Binder design against an SCP2 domain-containing protein

The target was an SCP2 domain-containing protein from Alicyclobacillaceae.

Target sequence: METIDARTIFAGMKTQFDPSAAKGVNAKIVYELSGHDASSWTLSVQDGALDVCEGRDDGRVQAIVRMSSDDFVKVAMGKANPMTLFMTGKLKIEGDPFLAQKFQSFFKKPDNI

Starting minibinder sequence: NKSLKNEAKIFAAVMKISISQGGGSMTKEEALKFLEEFYEKMAKKSKNIEELVKMLRELYKIIEAMFNQ

A model of the two together, with the target as the first chain:
Amino acid sequence: METIDARTIFAGMKTQFDPSAAKGVNAKIVYELSGHDASSWTLSVQDGALDVCEGRDDGRVQAIVRMSSDDFVKVAMGKANPMTLFMTGKLKIEGDPFLAQKFQSFFKKPDNI
Amino acid sequence: NKSLKNEAKIFAAVMKISISQGGGSMTKEEALKFLEEFYEKMAKKSKNIEELVKMLRELYKIIEAMFNQ
């Protein structure tokens, strides 16, 4: 039984990315993951091309998603409800929250893989 | 005031994420329960009841649209 971590989730995003869904989009989002396995991740879409880098871009970003690394992994694995995390203050979004929601639409949704 | 609008935008965005999440789709009843909880939370922070009620009507319409399409 393997433990999935945030790095594995972000690596999988490159495989799940659908360039046609992101056609004409130019946007940048930062994930600030807290806790004992803290990390920062910058996701950039430029003309349908995805770039995922560990680290925080100090430039202008359109949205920042803040949550614990453990909660991020749980949401990605379908084990936690993002709405519950928001209502309890464990998920925070700064900047444009609709862009954060739109980013989800750029990725294919693997069923039970 | 500004905080209320921002929180409502985040609520709507996270609700859309939660409804579109595979394998554990939220029911309309669950979504409306979250809206009630959001109202209770914002009512403790806001003195502008008219603005709060207006915002809740808009969020209710958004939830209805999510489940009727």
């Amino acid at each position: 039984m393997e433990t999935i971590d945030a790095r594995t989730i972000f690596a999988g995003m490159k495989t799940q990315f659908d360039p046609s869904a992101a056609k004409g989009v130019n946007a940048k989002i930062v994930y600030e993951l807290s806790g004992h396995d803290a990390s920062s991740w910058t996701l950039s879409v430029q003309d349908g091309a995805l770039d995922v880098c560990e680290g925080r871009d100090d430039g202008r970003v359109q949205a920042i998603v803040r949550m614990s690394s453990d909660d991020f992994v749980k949401v990605a694995m379908g084990k936690a409800n993002p709405m519950t995390l928001f209502m309890t203050g464990k998920l925070k979004i700064e900047g444009d929250p609709f862009l954060a929601q739109k980013f989800q639409s750029f990725f294919k949704k693997p069923d039970n893989i | 005031n500004k905080s209320l609008k921002n929180e409502a935008k985040i609520f709507a965005a996270v609700m859309k994420i939660s409804i579109s999440q595979g394998g554990g789709s939220m029911t309309k009843e669950e979504a409306l329960k979250f809206l009630e909880e959001f109202y209770e939370k914002m009512a403790k922070k806001s003195k502008n009841i008219e603005e709060l009620v207006k915002m809740l009507r808009e969020l209710y319409k958004i939830i209805e649209a999510m489940f009727n399409q």

All structures and outcomes described here were computed, and none was measured in an experiment.

The first candidate, K9R/K16Q/S20N, was read as a probable gain in affinity. All three positions lay in the binder's first helix. K9 had rested against target F98, whereas arginine also touched P97 and formed a salt bridge with D96. Binder Q16 kept the lysine's contact with target Q101, and N20 added a hydrogen bond to target Q104, as did the backbone of binder I17. The new polar bonds plausibly helped, although no single substitution could be credited. All three were carried into the working design.

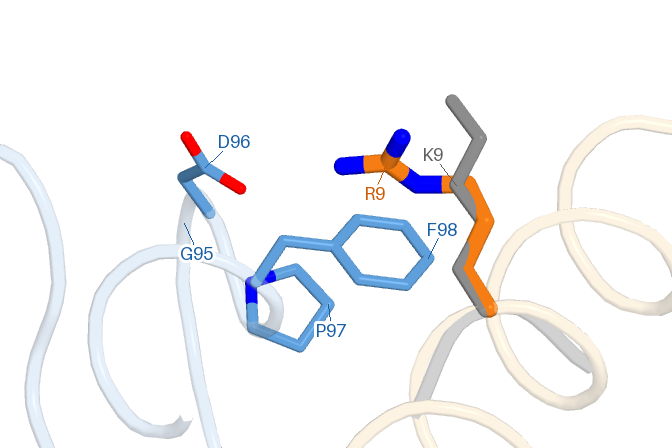
K9R near target D96, P97 and F98, with the old side chain in gray, the new one in orange and target residues in blue. Each close-up shows one of several predicted models, with close polar atoms joined by dashes; the description keeps to bonds found in a majority of the models.

When V14T/F38Y was modeled, the complex was destabilized. Binder V14, in the first helix, had nestled among target P82, M83, F86 and L91, and threonine lost touch with L91. In the second helix, binder Y38 kept the phenylalanine's contacts with target F86 and M87. Each substitution brought a hydroxyl to a nonpolar patch, where shedding water without finding a bonding partner was a likely cost. Neither was kept.

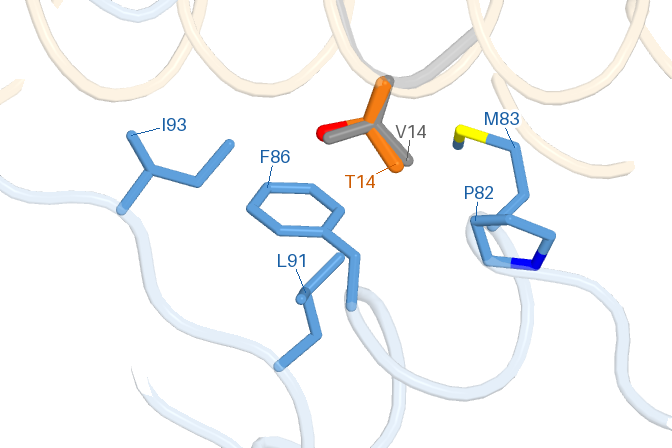
V14T beside target P82, M83, F86 and L91.

With A13Q/Q16H, the binder was expected to bind far less tightly, and no reliable bound arrangement emerged. Binder A13 had sat against target P97 and F98, and Q16 against target Q101. An alanine in direct contact often leaves little room for anything larger, so crowding at position 13 was a reasonable suspicion, but the histidine could also have contributed.

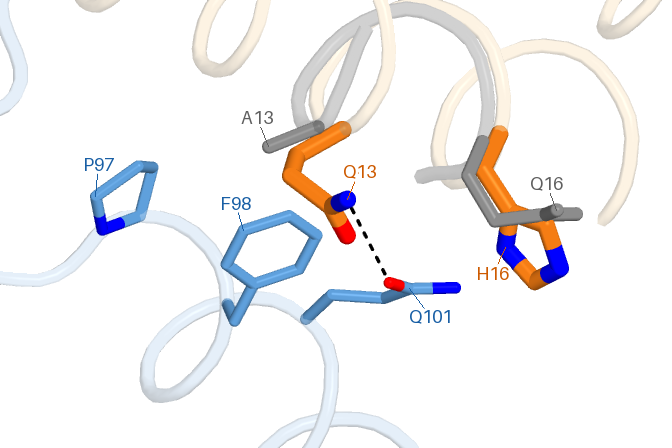
A13Q and Q16H near target P97, F98 and Q101.

Swapped into the working design, G23E/I49K boosted predicted binding. Binder position 23 lay in the loop after the first helix and position 49 in the third helix, and neither held a lasting contact with the target before or after. The contacts therefore did not explain the gain. A less flexible loop or a more polar binder surface might have helped indirectly. Both substitutions joined the working design.

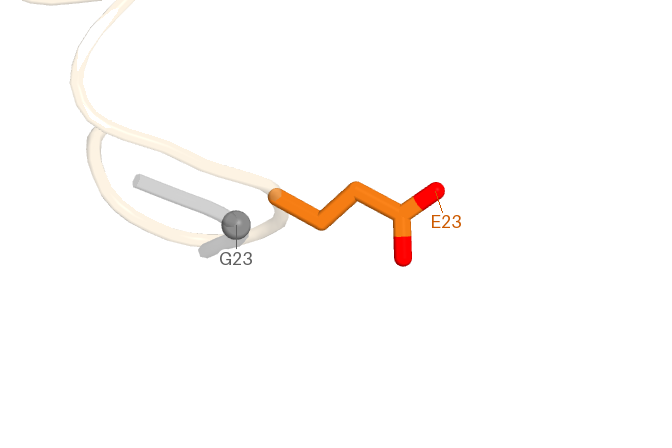
G23E, with no target residue close enough to be drawn.

The R9M/I10L/F11R variant was predicted to lose much of its affinity, and it could not be placed on the target with confidence. Methionine could not reproduce the salt bridge from binder R9 to target D96. Binder I10 had lain against target F86, I93 and P97, and binder F11 against M83, F86 and M87. A charged arginine on that oily surface seemed especially unfavorable, though the three effects were not separated.

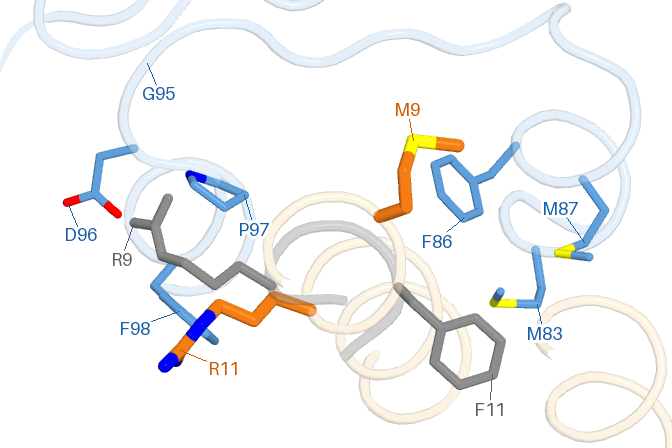
F11R and R9M laid onto the earlier design's pose, near target M83, F86, M87, D96 and F98.

The reading for A13Y/I17K/K41R was a probable large loss in affinity. Binder Y13 left target P97 and F98 for I93, A100, Q101, Q104 and I113. Binder I17 had covered target P82, A100, Q101 and Q104, but lysine instead reached P110, N112 and I113 at the end of the target chain. In the second helix, binder R41 preserved the hydrogen bond to the target's M87 backbone. Binder R9 also lost its salt bridge, suggesting that the first helix had shifted and that its new contacts were a poor exchange.

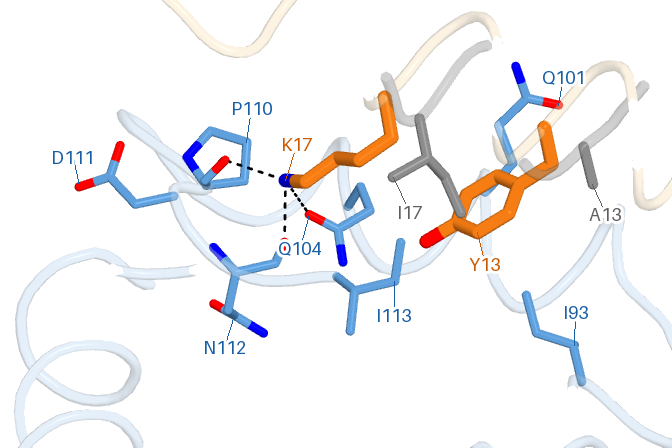
I17K and A13Y among target I93, Q101, Q104, P110, N112 and I113.

When R9Y/Q21Y was modeled, the complex was strongly destabilized. Binder Y9 touched only target F98, giving up D96 and P97. Binder Q21, at the far end of the same helix, had hydrogen bonded to the target's V75 backbone and leaned on P82, while tyrosine met Q104 instead. Binder V14 and I17 lost contacts too. Removing polar anchors from both ends may have loosened the helix between them.

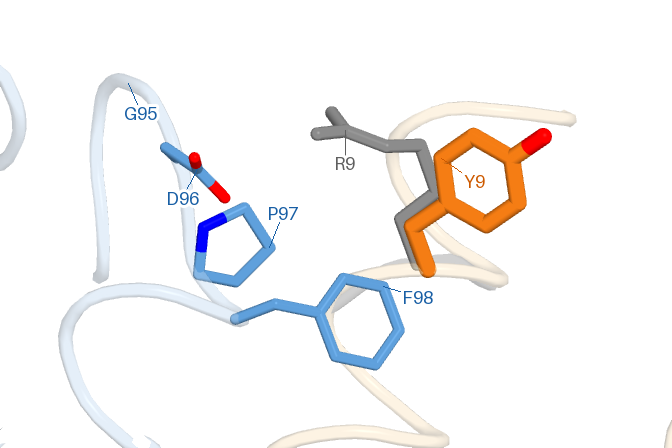
R9Y near target D96, P97 and F98.

With A13H/Q16D/Q21L, much weaker binding was expected, and the model settled on no dependable complex. Histidine put a ring where binder A13 had met target P97 and F98, aspartate placed a charge at the position facing target Q101, and leucine could not donate a side-chain hydrogen bond to target V75. The result again fitted a shortage of space at position 13, without isolating it.

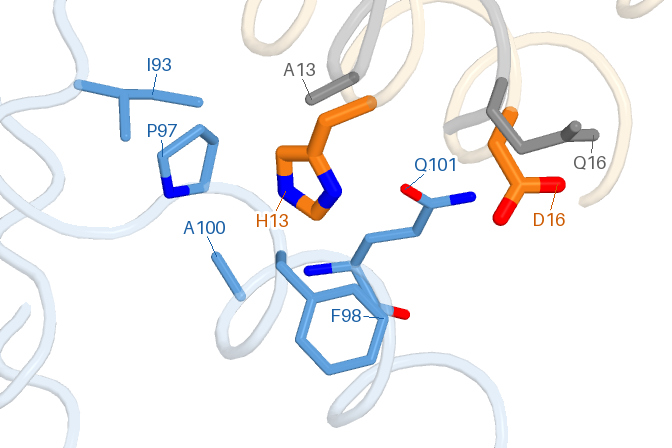
A13H and Q16D near target P97, F98, A100 and Q101.

Introduced into the working design, S18A/Q21R/K28L left predicted binding about the same. Binder S18, in the first helix, had hydrogen bonded to target N81 and the M83 backbone, whereas alanine simply rested on P82. Binder R21 kept the bond to the target's V75 backbone, which suited its ability to donate hydrogen bonds as glutamine does. Binder position 28, in the second helix, stayed off the interface. The serine's bonds appeared dispensable here, but the working design was left unchanged.

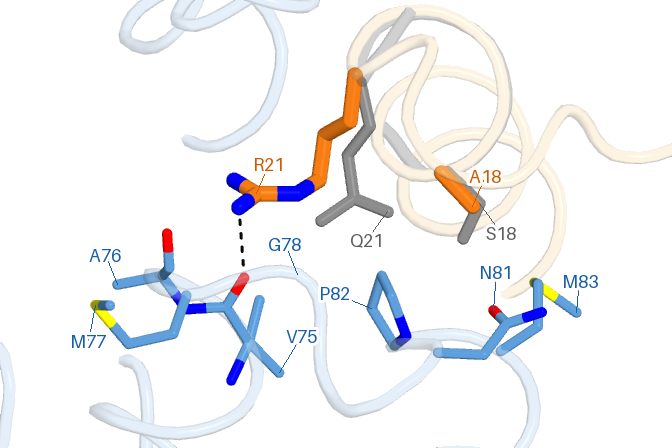
Q21R and S18A near target V75, N81, P82 and M83.

The N48D/K54R variant was predicted to keep roughly the affinity of the working design. Binder position 48 lay in a loop and position 54 in the third helix, neither in sustained contact with the target before or after. These modest changes away from the interface were not retained.

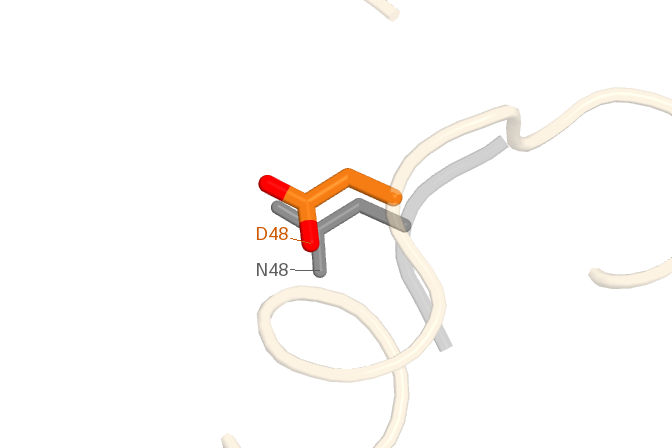
N48D, with no target residue within drawing range.

For S18A/K33G/K41M, the prediction was probably no real difference. Binder A18 again traded hydrogen bonds for contact with target P82. Binder M41 lay against target M87 instead of bonding to its backbone, and position 33, also in the second helix, remained clear of the target. Nonpolar contact may have offset the missing bonds, which must compete with water in any case. Nothing was carried forward.

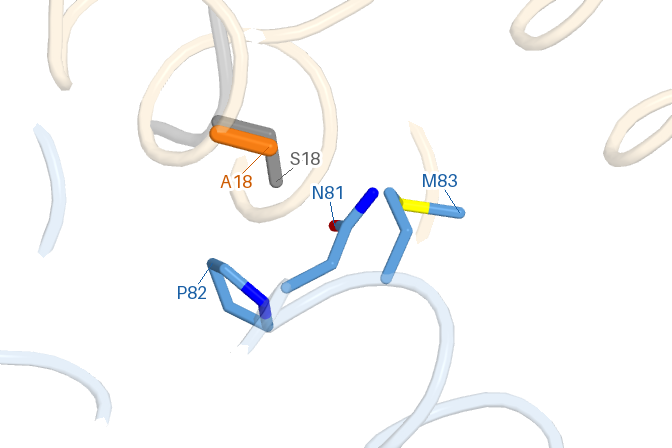
S18A beside target N81, P82 and M83.

When E7L/R9L/F34I was modeled, the complex was greatly destabilized. Binder position 7, in the first helix, only grazed target F86 with either side chain. Binder L9 kept target F98 but lost P97 and the D96 salt bridge. In the second helix, binder F34 had spanned target M83, T84 and M87, and the smaller isoleucine missed T84. Both the lost charge pair and the thinner hydrophobic cover could have mattered.

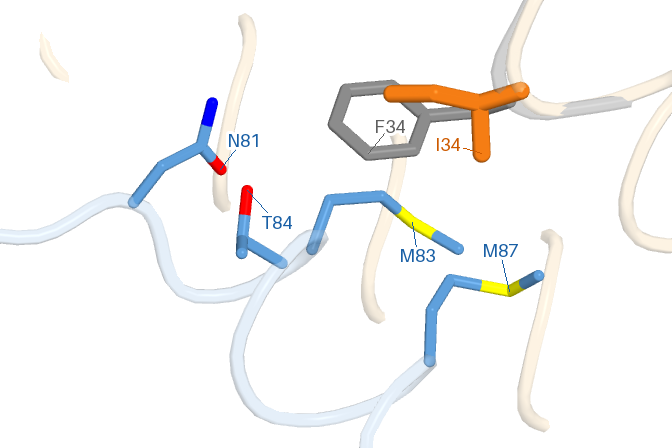
F34I near target M83, T84 and M87.

With K2R/Q21R, the binder was expected to bind about as tightly. Binder position 2, in the opening loop, did not engage the target in either form. R21 again bonded to the target's V75 backbone and lay against V75 and P82, while binder I17 lost target P82 and binder S18 lost N81. Arginine seemed an adequate stand-in for glutamine, but was not adopted.

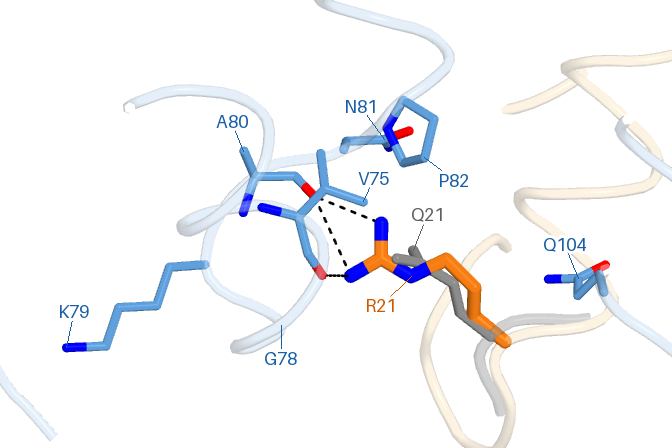
Q21R near target V75, N81 and P82.

Placed in the working design, I17S/S18L impaired predicted binding. Binder S17 still touched target Q101 and hydrogen bonded to Q104, but lost P82 and A100. Binder L18 rested on target P82 in place of the serine's hydrogen bonds, and binder V14 pulled away from target F86 and L91. Since alanine at 18 had given up the same bonds with little effect, the likelier causes were lost bulk at 17 or excess bulk at 18.

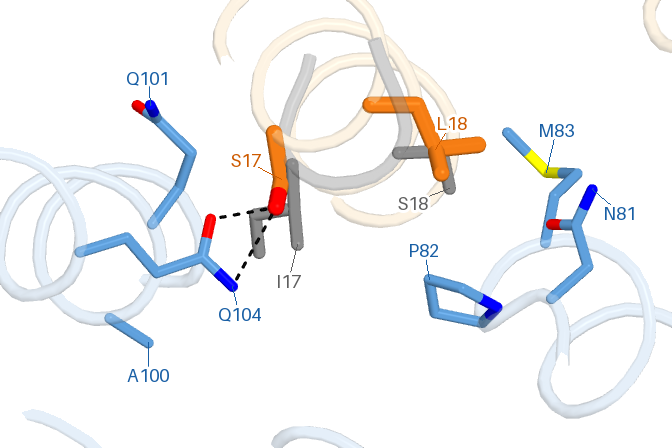
I17S and S18L near target N81, P82, M83, A100, Q101 and Q104.

The R9M/Q16L/Q21M variant was predicted to lose affinity. Binder M9 still lay on target P97 and F98, L16 on Q101, and M21 on V75 and P82. However, the salt bridge to target D96 and the hydrogen bond to V75 disappeared, along with the bond from binder N20 to target Q104. Nonpolar contact at these positions apparently did not make up for the polar interactions.

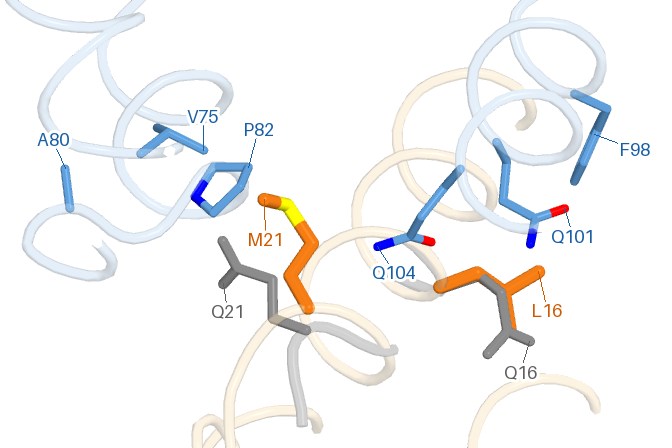
Q21M and Q16L near target V75, P82, F98 and Q101.

The assessment of E7Q/M15H/S18E was a probable large loss in affinity, with no trustworthy binding geometry. Binder E7 had only brushed target F86, but binder M15, in the first helix, had lain against target M83. Histidine made that spot more polar, and glutamate put a longer, charged side chain where binder S18 had approached the target's M83 backbone. Either could have disturbed the fit around that methionine.

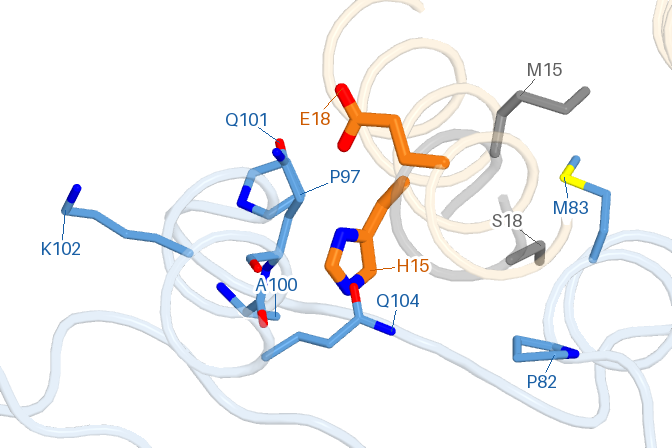
S18E and M15H laid onto the earlier design's pose, with target P82, M83, Q101 and Q104 among the residues drawn.

When E36D/I62V was modeled, the complex was essentially unaffected. These substitutions shortened side chains in the binder's second and third helices, and neither position touched the target consistently before or after. Binder I17 lost its side-chain contact with target Q104 at no evident cost. The pair was not kept.

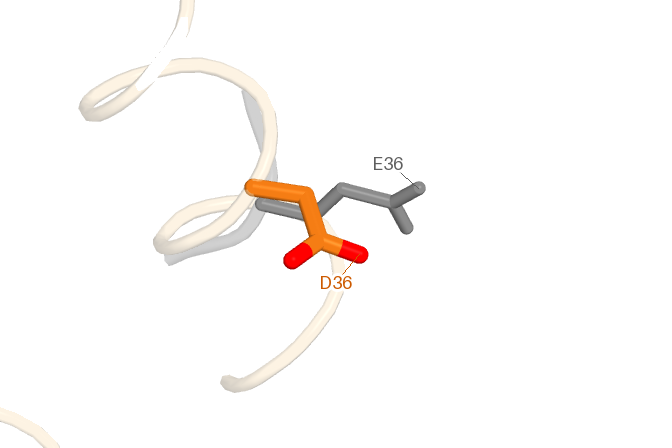
E36D, with no target residue near enough to be shown.

The best design overall carried K9R/K16Q/S20N/G23E/I49K. It was predicted to bind better than the starting design, with a confidently modeled interface.

Final sequence: NKSLKNEARIFAAVMQISINQGEGSMTKEEALKFLEEFYEKMAKKSKNKEELVKMLRELYKIIEAMFNQ

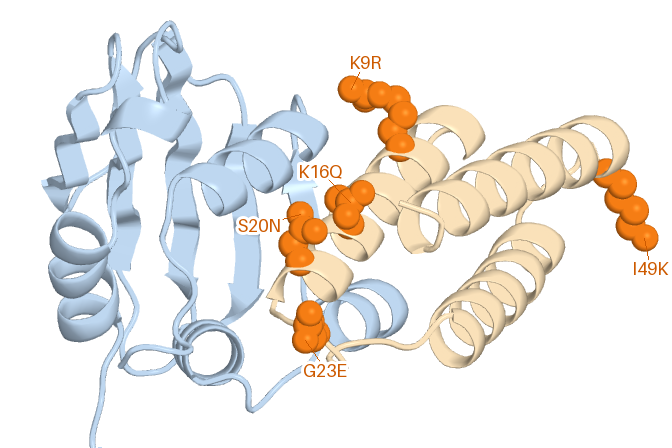
The whole final complex, with the target in pale blue, the binder in pale orange and side chains that differ from the start as orange spheres.

Taken together, the predictions favored a helix laid across the target's hydrophobic patch of P82, M83, F86, M87, L91, I93, P97 and F98. Binder I10, F11, V14, M15 and I17 supplied nonpolar side chains, supported by F34 and F38 from the second helix, while A13 provided a small residue against target P97 and F98. Around this core, the predictions favored arginine at binder position 9 for target D96, amides at 16 and 20 facing target Q101 and Q104, and a hydrogen bond donor, glutamine or arginine, at 21 for the target's V75 backbone. Binder position 18 tolerated serine or alanine, and 41 lysine or methionine. E23 and K49 were favored as a pair for reasons the contacts did not reveal.

The predictions argued against enlarging binder position 13 or 18, putting polar or charged groups into the hydrophobic core, and replacing R9 or Q21 with nonpolar or aromatic residues. Because every candidate combined substitutions, these preferences remained inferences from recurring patterns.